# Mutating a nanobody against a ribonuclease A-domain protein

The target was a ribonuclease A-domain-containing protein from Percomorphaceae.

Target sequence: MRIKQSPIKFLKRHLPSGTPDSVDYNEWEKFIKSLGGCDRPTQSFLHPKDLDRVRAVCSDEGGKVFKDNLCISQQPFTFVTVRSTPGTCGIRKVEQERKHLILACEVLENQCVPVHFEGNPTDQRPSNNHDVSTPCFIVDKLFL

Starting nanobody (the binder), numbered sequentially along the chain: EVQLVESGGGLVQAGGSLRLSCVASGIDVEKYLIAWYRQPPGNERDWVATIYGDDISYADSVKGRFTVSRDNAKNTLYLQMNSLEPEDTATYYCWDFFKGIWGQGTLVTVSS

This is the structural model for those sequences.
């Protein structure tokens, strides 16, 4: 029953400004330190230019229902996953990934929007010919 | 019907200033997450800034030069752009995260 899941926190964690344009370890170490530390040893970063596409994952325009309130993106995203040593922020790995996103979606202001990055370590794919609905029902039934 | 209408673009000399407006209808700028984007000629759209309540975030390329503000009575978002550089030349859009709606854009040209 946590209400701390908000699109702002999701965006600050996964689409912060100033992410390096490369996979260079020194640039990423500097960036991670500038974010205020590395308490989370694995961090994934989407490019801010994809914000509109990220939002669409929670709708039938860009996603499909994966499970419960999780949606999987219909198209893959390119993003960077950084693994670091907690405390020192020493970079263990910087990996550019191309995977479908799995995001938790919630109804906020009568819209279904992403609030959590679930991760996709096993490279799950959207299923063909499956569920085209959203995980959130936000259309007034009286007008359907 | 949700609409976002940008205005205030134009031609300005490097080092100059402009203030862009994004007038919203059909949504409440106080309650919604609104972002500014820009698209330089022939390039992909770049994120500029985001505002949601009291939380404002800026791209590193504009931090310290651009300021977002909100006038709830006019349901309007502003982007104050100072110390403009030729690299700031772009069509500027506002975008509503919750509804997924783009404005039509307003062109800013910064000459050297």
């Amino acid at each position: 029953m946590r209400i701390k899941q908000s699109p702002i926190k999701f965006l600050k964690r996964h689409l912060p400004s100033g992410t390096p344009d490369s996979v260079d370890y020194n640039e990423w170490e500097k960036f991670i330190k500038s974010l205020g530390g590395c308490d989370r040893p694995t961090q994934s970063f989407l490019h801010p230019k994809d914000l509109d596409r990220v939002r669409a994952v929670c709708s039938d325009e860009g996603g499909k229902v994966f499970k419960d309130n999780l949606c999987i993106s219909q198209q893959p995203f390119t993003f960077v996953t950084v693994r670091s040593t907690p405390g020192t922020c020493g970079i263990r790995k910087v990996e550019q990934e191309r995977k479908h996103l799995i995001l938790a979606c919630e109804v906020l202001e009568n819209q279904c929007v992403p609030v959590h990055f679930e991760g996709n370590p096993t490279d799950q794919r959207p299923s063909n010919n499956h569920d085209v609905s959203t995980p959130c029902f936000i259309v007034d039934k009286l007008f359907l | 019907e949700v609409q976002l209408v940008e205005s205030g673009g134009g031609l300005v000399q490097a080092g100059g200033s402009l203030r862009l407006s994004c007038v919203a209808s059909g949504i409440d700028v106080e309650k919604y997450l609104i972002a500014w984007y820009r698209q330089p000629p022939g390039n992909e759209r770049d994120w500029v800034a985001t505002i949601y309540g009291d939380d404002i975030s800026y791209a590193d390329s504009v931090k310290g030069r651009f300021t977002v503000s909100r006038d709830n009575a006019k349901n309007t978002l502003y982007l104050q752009m100072n110390s403009l550089e030729p690299e700031d030349t772009a069509t500027y859009y506002c975008w509503d995260f919750f509804k997924g709606i783009w404005g039509q854009g307003t062109l800013v040209t910064v000459s050297s």

All structures and binding changes here were computed predictions, not laboratory measurements.

## 1. D55F and F97V

In the starting binder, D55 in CDR2 touched target I8 and formed a salt bridge with target K12. Binder F97 in CDR3 lay against target P7, L51, R55, V113 and P114, with a backbone hydrogen bond to R55. The prediction read as a large loss in affinity. No reliable pose emerged, so neither mutation could be singled out.

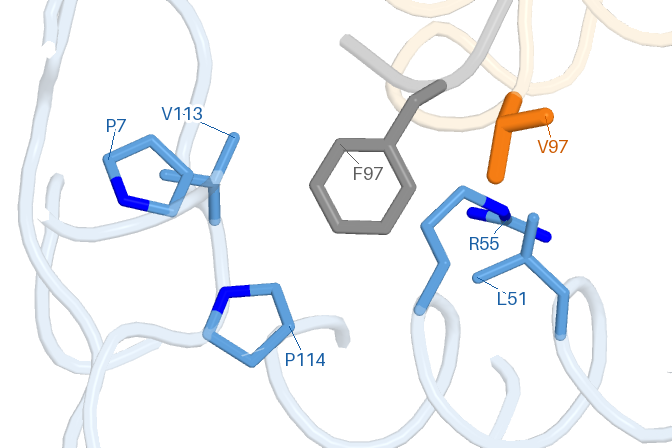
F97V beside target P7, L51, R55, V113 and P114, with the old side chain gray, the new one orange and target residues blue. Only one of the repeated predictions is pictured each time, with dashes for its possible hydrogen bonds; the description keeps to bonds found in a majority of the models.

## 2. F97D

This mutant changed only binder F97, the ring in that mostly nonpolar patch. Incorporating F97D was predicted to reduce affinity sharply. The binder could not be placed confidently, probably because aspartate offered little packing surface and its charge was costly to bury.

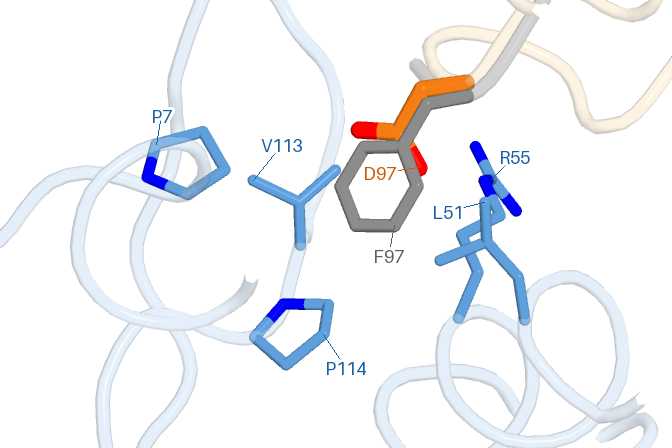
F97D laid onto the earlier pose, near target P7, L51, R55, V113 and P114.

## 3. Y32K and F97D

F97D was paired with a mutation of binder Y32, a CDR1 residue resting on target E109. Modelled binding was far weaker than at the start. The pose was uncertain, and any attraction between lysine and target E109 apparently could not offset F97D.

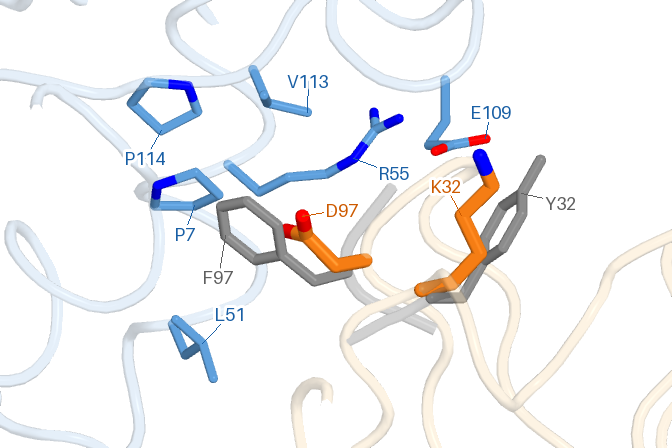
F97D and Y32K laid onto the earlier pose, with target L51, R55, E109 and P114.

## 4. Y52H and F97Q

Binder Y52 in CDR2, which touched target I8, became histidine, while F97 became glutamine. The predicted affinity trailed far behind that of the starting design, still the current lead. No dependable pose was found. Perhaps even a neutral polar residue suited position 97 poorly, though Y52H may have contributed.

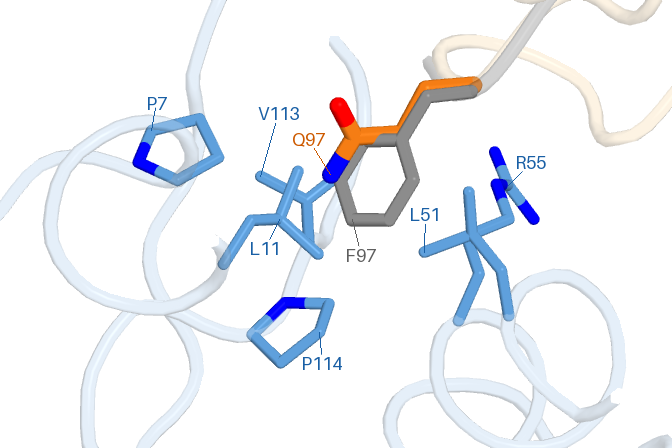
F97Q laid onto the earlier pose, among target P7, L11, L51, R55 and P114.

## 5. K31D and Y32V

In the binder's CDR1, K31 only grazed target E109, while Y32 leaned on it. The prediction pointed to a gain in affinity, and this mutant became the current lead. Neither new residue held a steady target contact, so the contacts did not explain the gain.

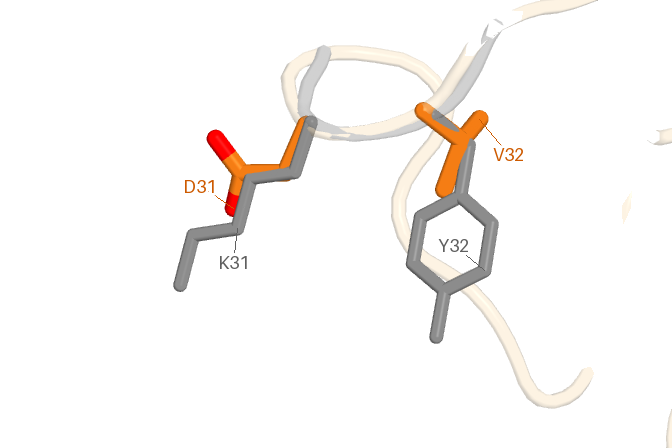
Y32V and K31D, with the old binder laid onto the new pose and no target residue close enough to draw.

## 6. F97D and F98Q

In the current lead, binder F97 touched target L11, L51, R55 and P114, and binder F98 touched target P7 and L108. Both made backbone hydrogen bonds to target R55. Incorporating the pair was expected to cut affinity greatly. No pose was convincing, consistent with the earlier effect of F97D alone.

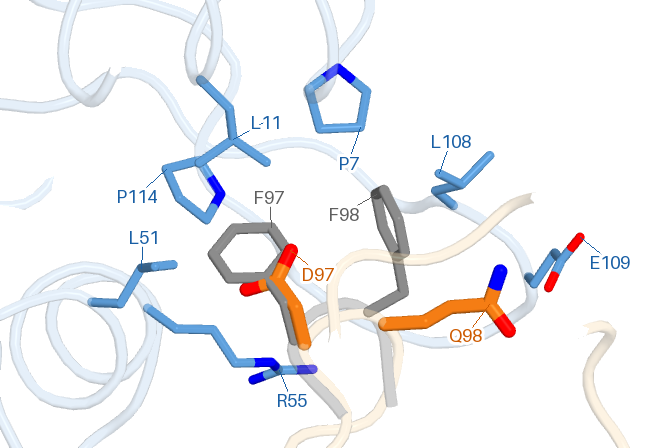
F97D and F98Q laid onto the earlier pose, near target P7, L11, L51, R55 and L108.

## 7. W95N and F98E

Binder W95 in CDR3 spanned target L51, D52 and R55, while binder F98 met target P7 and L108. Computed binding after these mutations was much weaker. The binder had no clear placement, plausibly because two broad rings had given way to smaller polar groups.

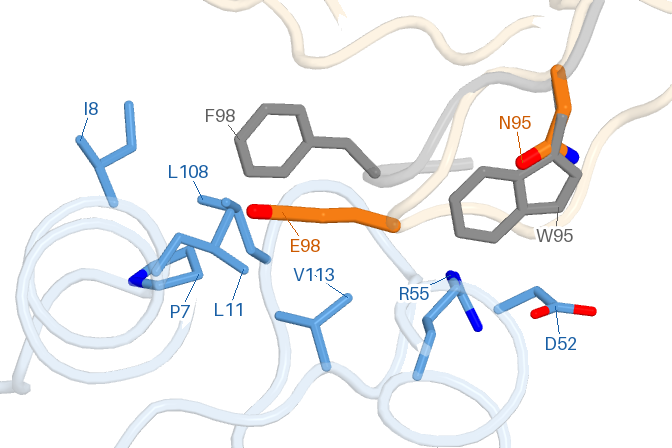
F98E and W95N laid onto the earlier pose, near target P7, D52, R55 and L108.

## 8. F98D and K99Q

Binder F98 was replaced again, now together with K99, which lay against target Q111. The expected affinity fell far below the current lead's. With no trustworthy pose, one could only infer that a carboxylate was a poor partner for target P7 and L108, and K99Q could have shared the blame.

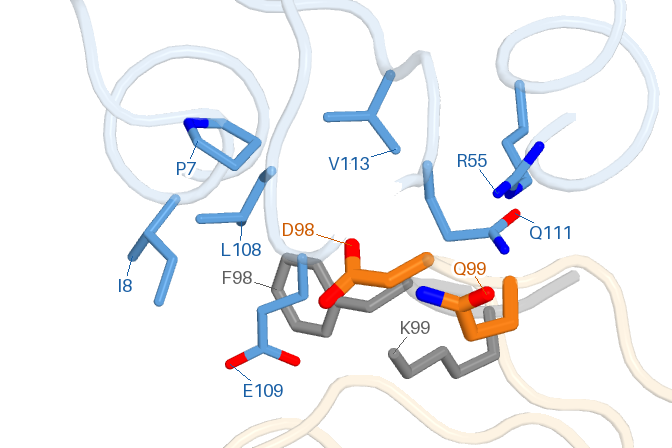
F98D and K99Q laid onto the earlier pose, near target P7, L108, E109 and Q111.

## 9. D55S and G100L

Binder D55 now just brushed target S17, as binder G100 in CDR3 did target R55. The prediction suggested no real difference in affinity, and the current lead stayed. Binder S55 had no lasting contact, while L100 settled against target R55. An added contact evidently did not guarantee a gain.

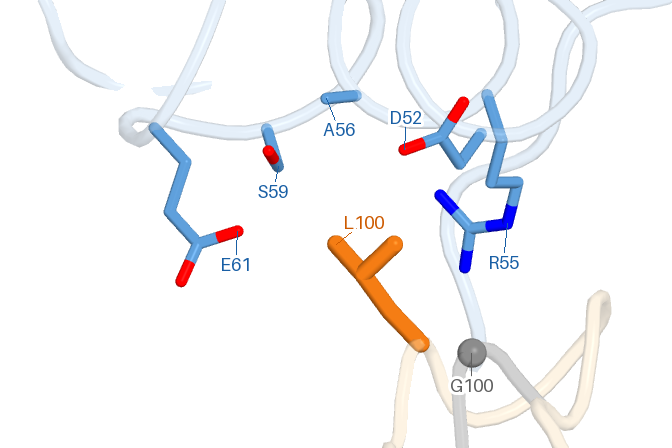
G100L near target D52, R55, A56, S59 and E61.

## 10. Y52F

Binder Y52 rested on I8 and K12 of a target helix. Incorporating Y52F was predicted to boost affinity, and the mutation joined the current lead. The phenylalanine kept both contacts and also reached target L11. Removing the hydroxyl probably let the ring sit more comfortably on the helix's nonpolar face.

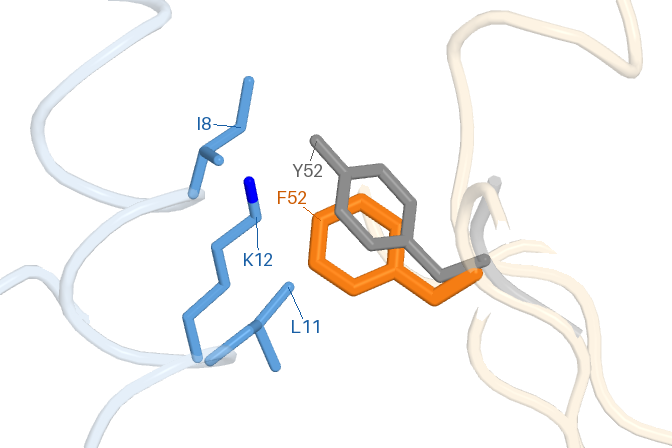
Y52F beside target I8, L11 and K12.

## 11. F52L and W95N

Binder F52 covered target I8, L11 and K12, and binder W95 covered target L51, D52 and R55. Predicted binding after both mutations was far weaker. Binder L52 missed target L11, and N95 made no steady contact. Elsewhere, binder F98 lost its hydrogen bond to target R55, and binder K99 left target Q111. New hydrogen bonds from binder D55 to target S17 apparently could not repay the lost aromatic packing.

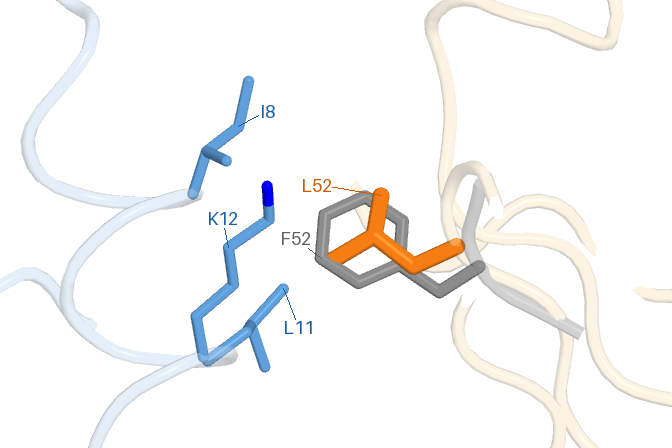
F52L beside target I8, L11 and K12.

## 12. S57Y and W95R

Binder S57 in CDR2 touched target P48, while binder W95 still spanned target L51, D52 and R55. The modelled affinity of this mutant trailed the current lead's by a wide margin. No pose could be trusted. Arginine may have replaced the flat indole poorly despite nearby target D52, or tyrosine may have crowded the target loop.

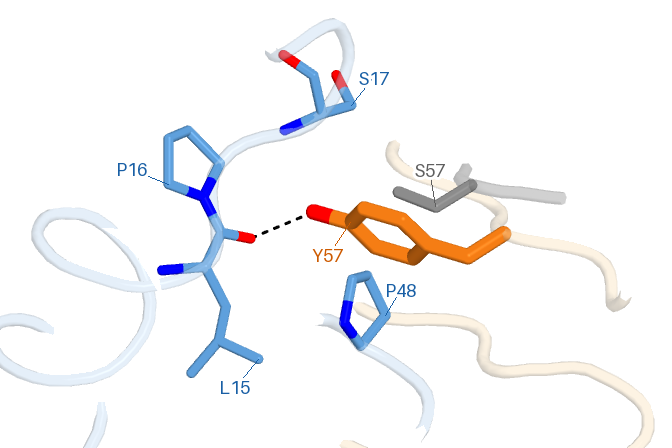
S57Y near target L15, P16, S17 and P48.

## 13. V32Y and L33P

In CDR1, binder V32 had no stable partner, and binder L33 touched target L11 and L51. The prediction read as a large gain in affinity, making this mutant the current lead. The restored Y32 lay on target P7 and I8 rather than its original partner, E109. Binder P33 kept the leucine's contacts, and binder F98 gained target Q111 and V113. Proline may have shaped the loop to redirect the tyrosine, but neither mutation was tested alone.

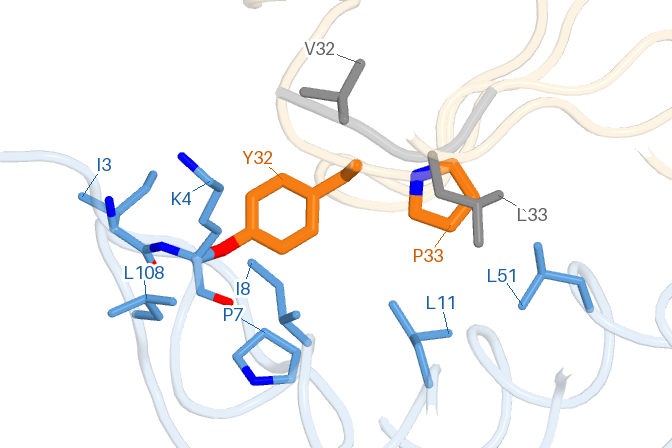
V32Y and L33P near target P7, I8, L11 and L51.

## 14. T50S

Binder T50 in CDR2 skimmed target P48 and L51. Incorporating T50S was predicted to leave affinity about the same, so it was not kept. Serine stayed equally peripheral, although binder D55 gained contact with target S17. The threonine's methyl group seemed dispensable.

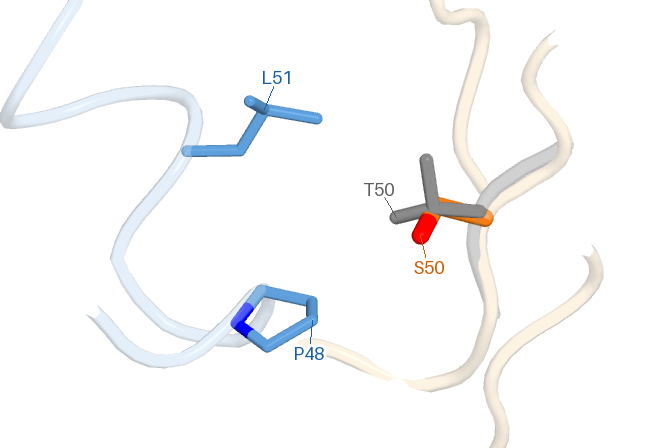
T50S beside target P48 and L51.

## 15. F98V

Binder F98 now lay across target L108, E109, Q111 and V113. Computed binding after F98V was weaker. Valine kept the backbone hydrogen bond to target R55 but packed only against L108, and binder Y32 and P33 lost target P7 and L51, respectively. Despite new hydrogen bonds elsewhere, the side chain was probably too short for this patch.

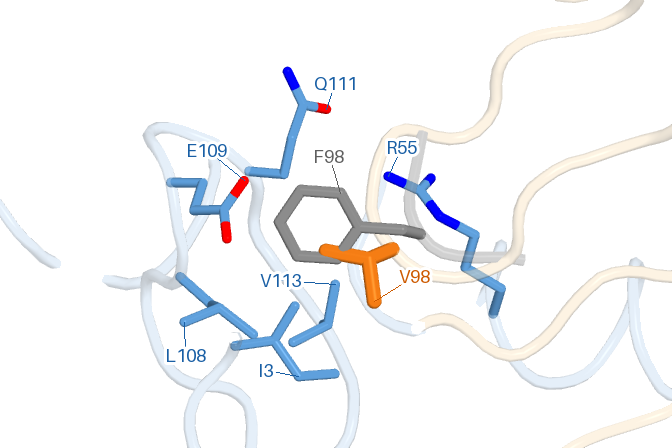
F98V near target R55, L108, E109, Q111 and V113.

## 16. F98Y

This mutation added a hydroxyl to the same binder ring, in the same patch. The predicted affinity fell below the current lead's. Tyrosine kept the backbone bond and added a hydrogen bond to target E109, but lost target V113. The new bond perhaps did not cover the cost of that lost packing and of taking the hydroxyl out of water.

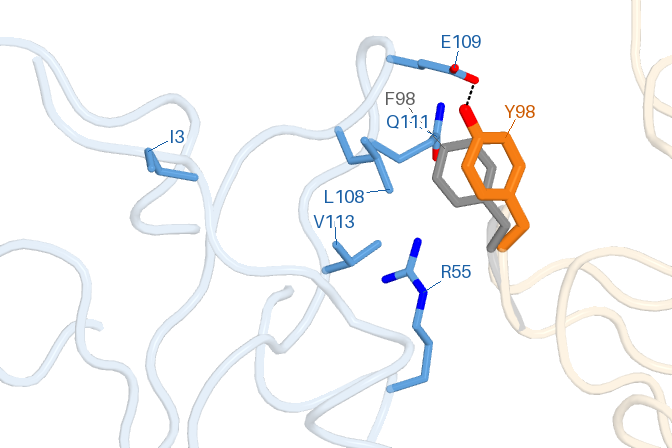
F98Y near target R55, L108, E109, Q111 and V113.

## 17. S57T and F97L

Binder S57 sat on target P48, and binder F97 on target L11, L51, R55 and P114. The prediction pointed to a loss in affinity. Binder T57 made only glancing contacts, L97 traded target L11 and L51 for P7 and V113, and binder W95 lost target R55. Staying nonpolar at 97 may explain why the loss was milder than with aspartate, though the valine-containing mutant had fared badly too.

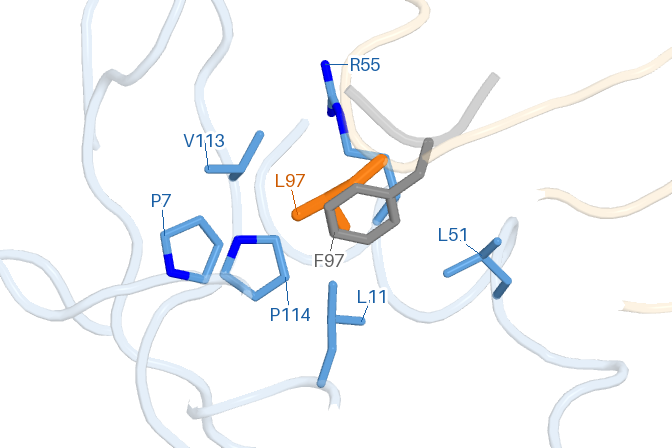
F97L among target P7, L11, L51, R55, V113 and P114.

## 18. D31G and D55N

Binder D31 and D55 made only faint contact with target I8 and S17, respectively. Modelled binding after these mutations was about the same, and neither was kept. Binder G31 remained marginal, while N55 touched and hydrogen-bonded target S17. Such an edge bond may merely have replaced one to water.

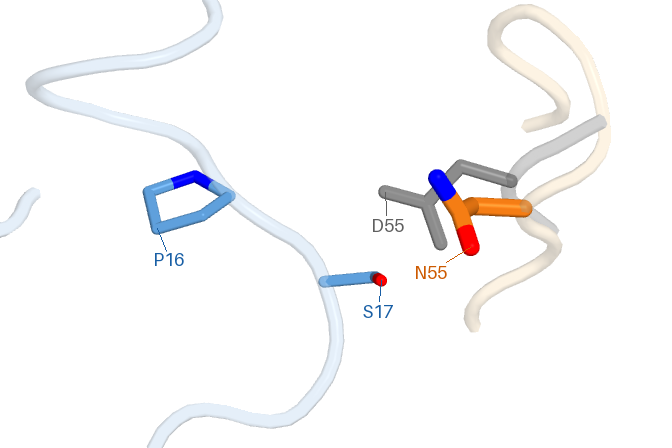
D55N beside target P16 and S17.

## The final design and what the target favored

The best design was mutant 13, predicted to bind far more strongly than the start. It carried K31D, L33P and Y52F, with position 32 back at tyrosine.

Final sequence: EVQLVESGGGLVQAGGSLRLSCVASGIDVEDYPIAWYRQPPGNERDWVATIFGDDISYADSVKGRFTVSRDNAKNTLYLQMNSLEPEDTATYYCWDFFKGIWGQGTLVTVSS

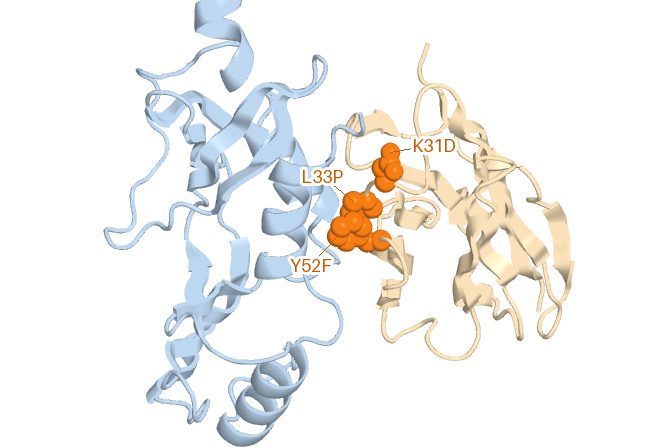
The final complex, with the target pale blue, the binder pale orange and side chains that differ from the start as orange spheres.

The predictions favored an aromatic core in the binder's CDR3: W95 on target L51, D52 and R55; F97 on target L11, L51, R55 and P114; and F98 on target L108, E109, Q111 and V113. Both phenylalanines also bonded to target R55 through their backbones. Single mutations supported phenylalanine at 97 and 98, whereas the case for W95 rested on double mutants.

Against the target helix bearing P7, I8, L11 and K12, the predictions preferred binder F52 and the combination of Y32 with P33. The binder's framework added Y37 and W102 on target D52, and W47 on target H47, P48 and K49, though these were never varied.

Binder positions 31, 50, 55 and 100 tolerated some substitutions while at the interface's edge, but extra contacts there brought no predicted benefit. Above all, the predictions argued against making the CDR3 rings smaller, charged or more polar, even in exchange for a hydrogen bond.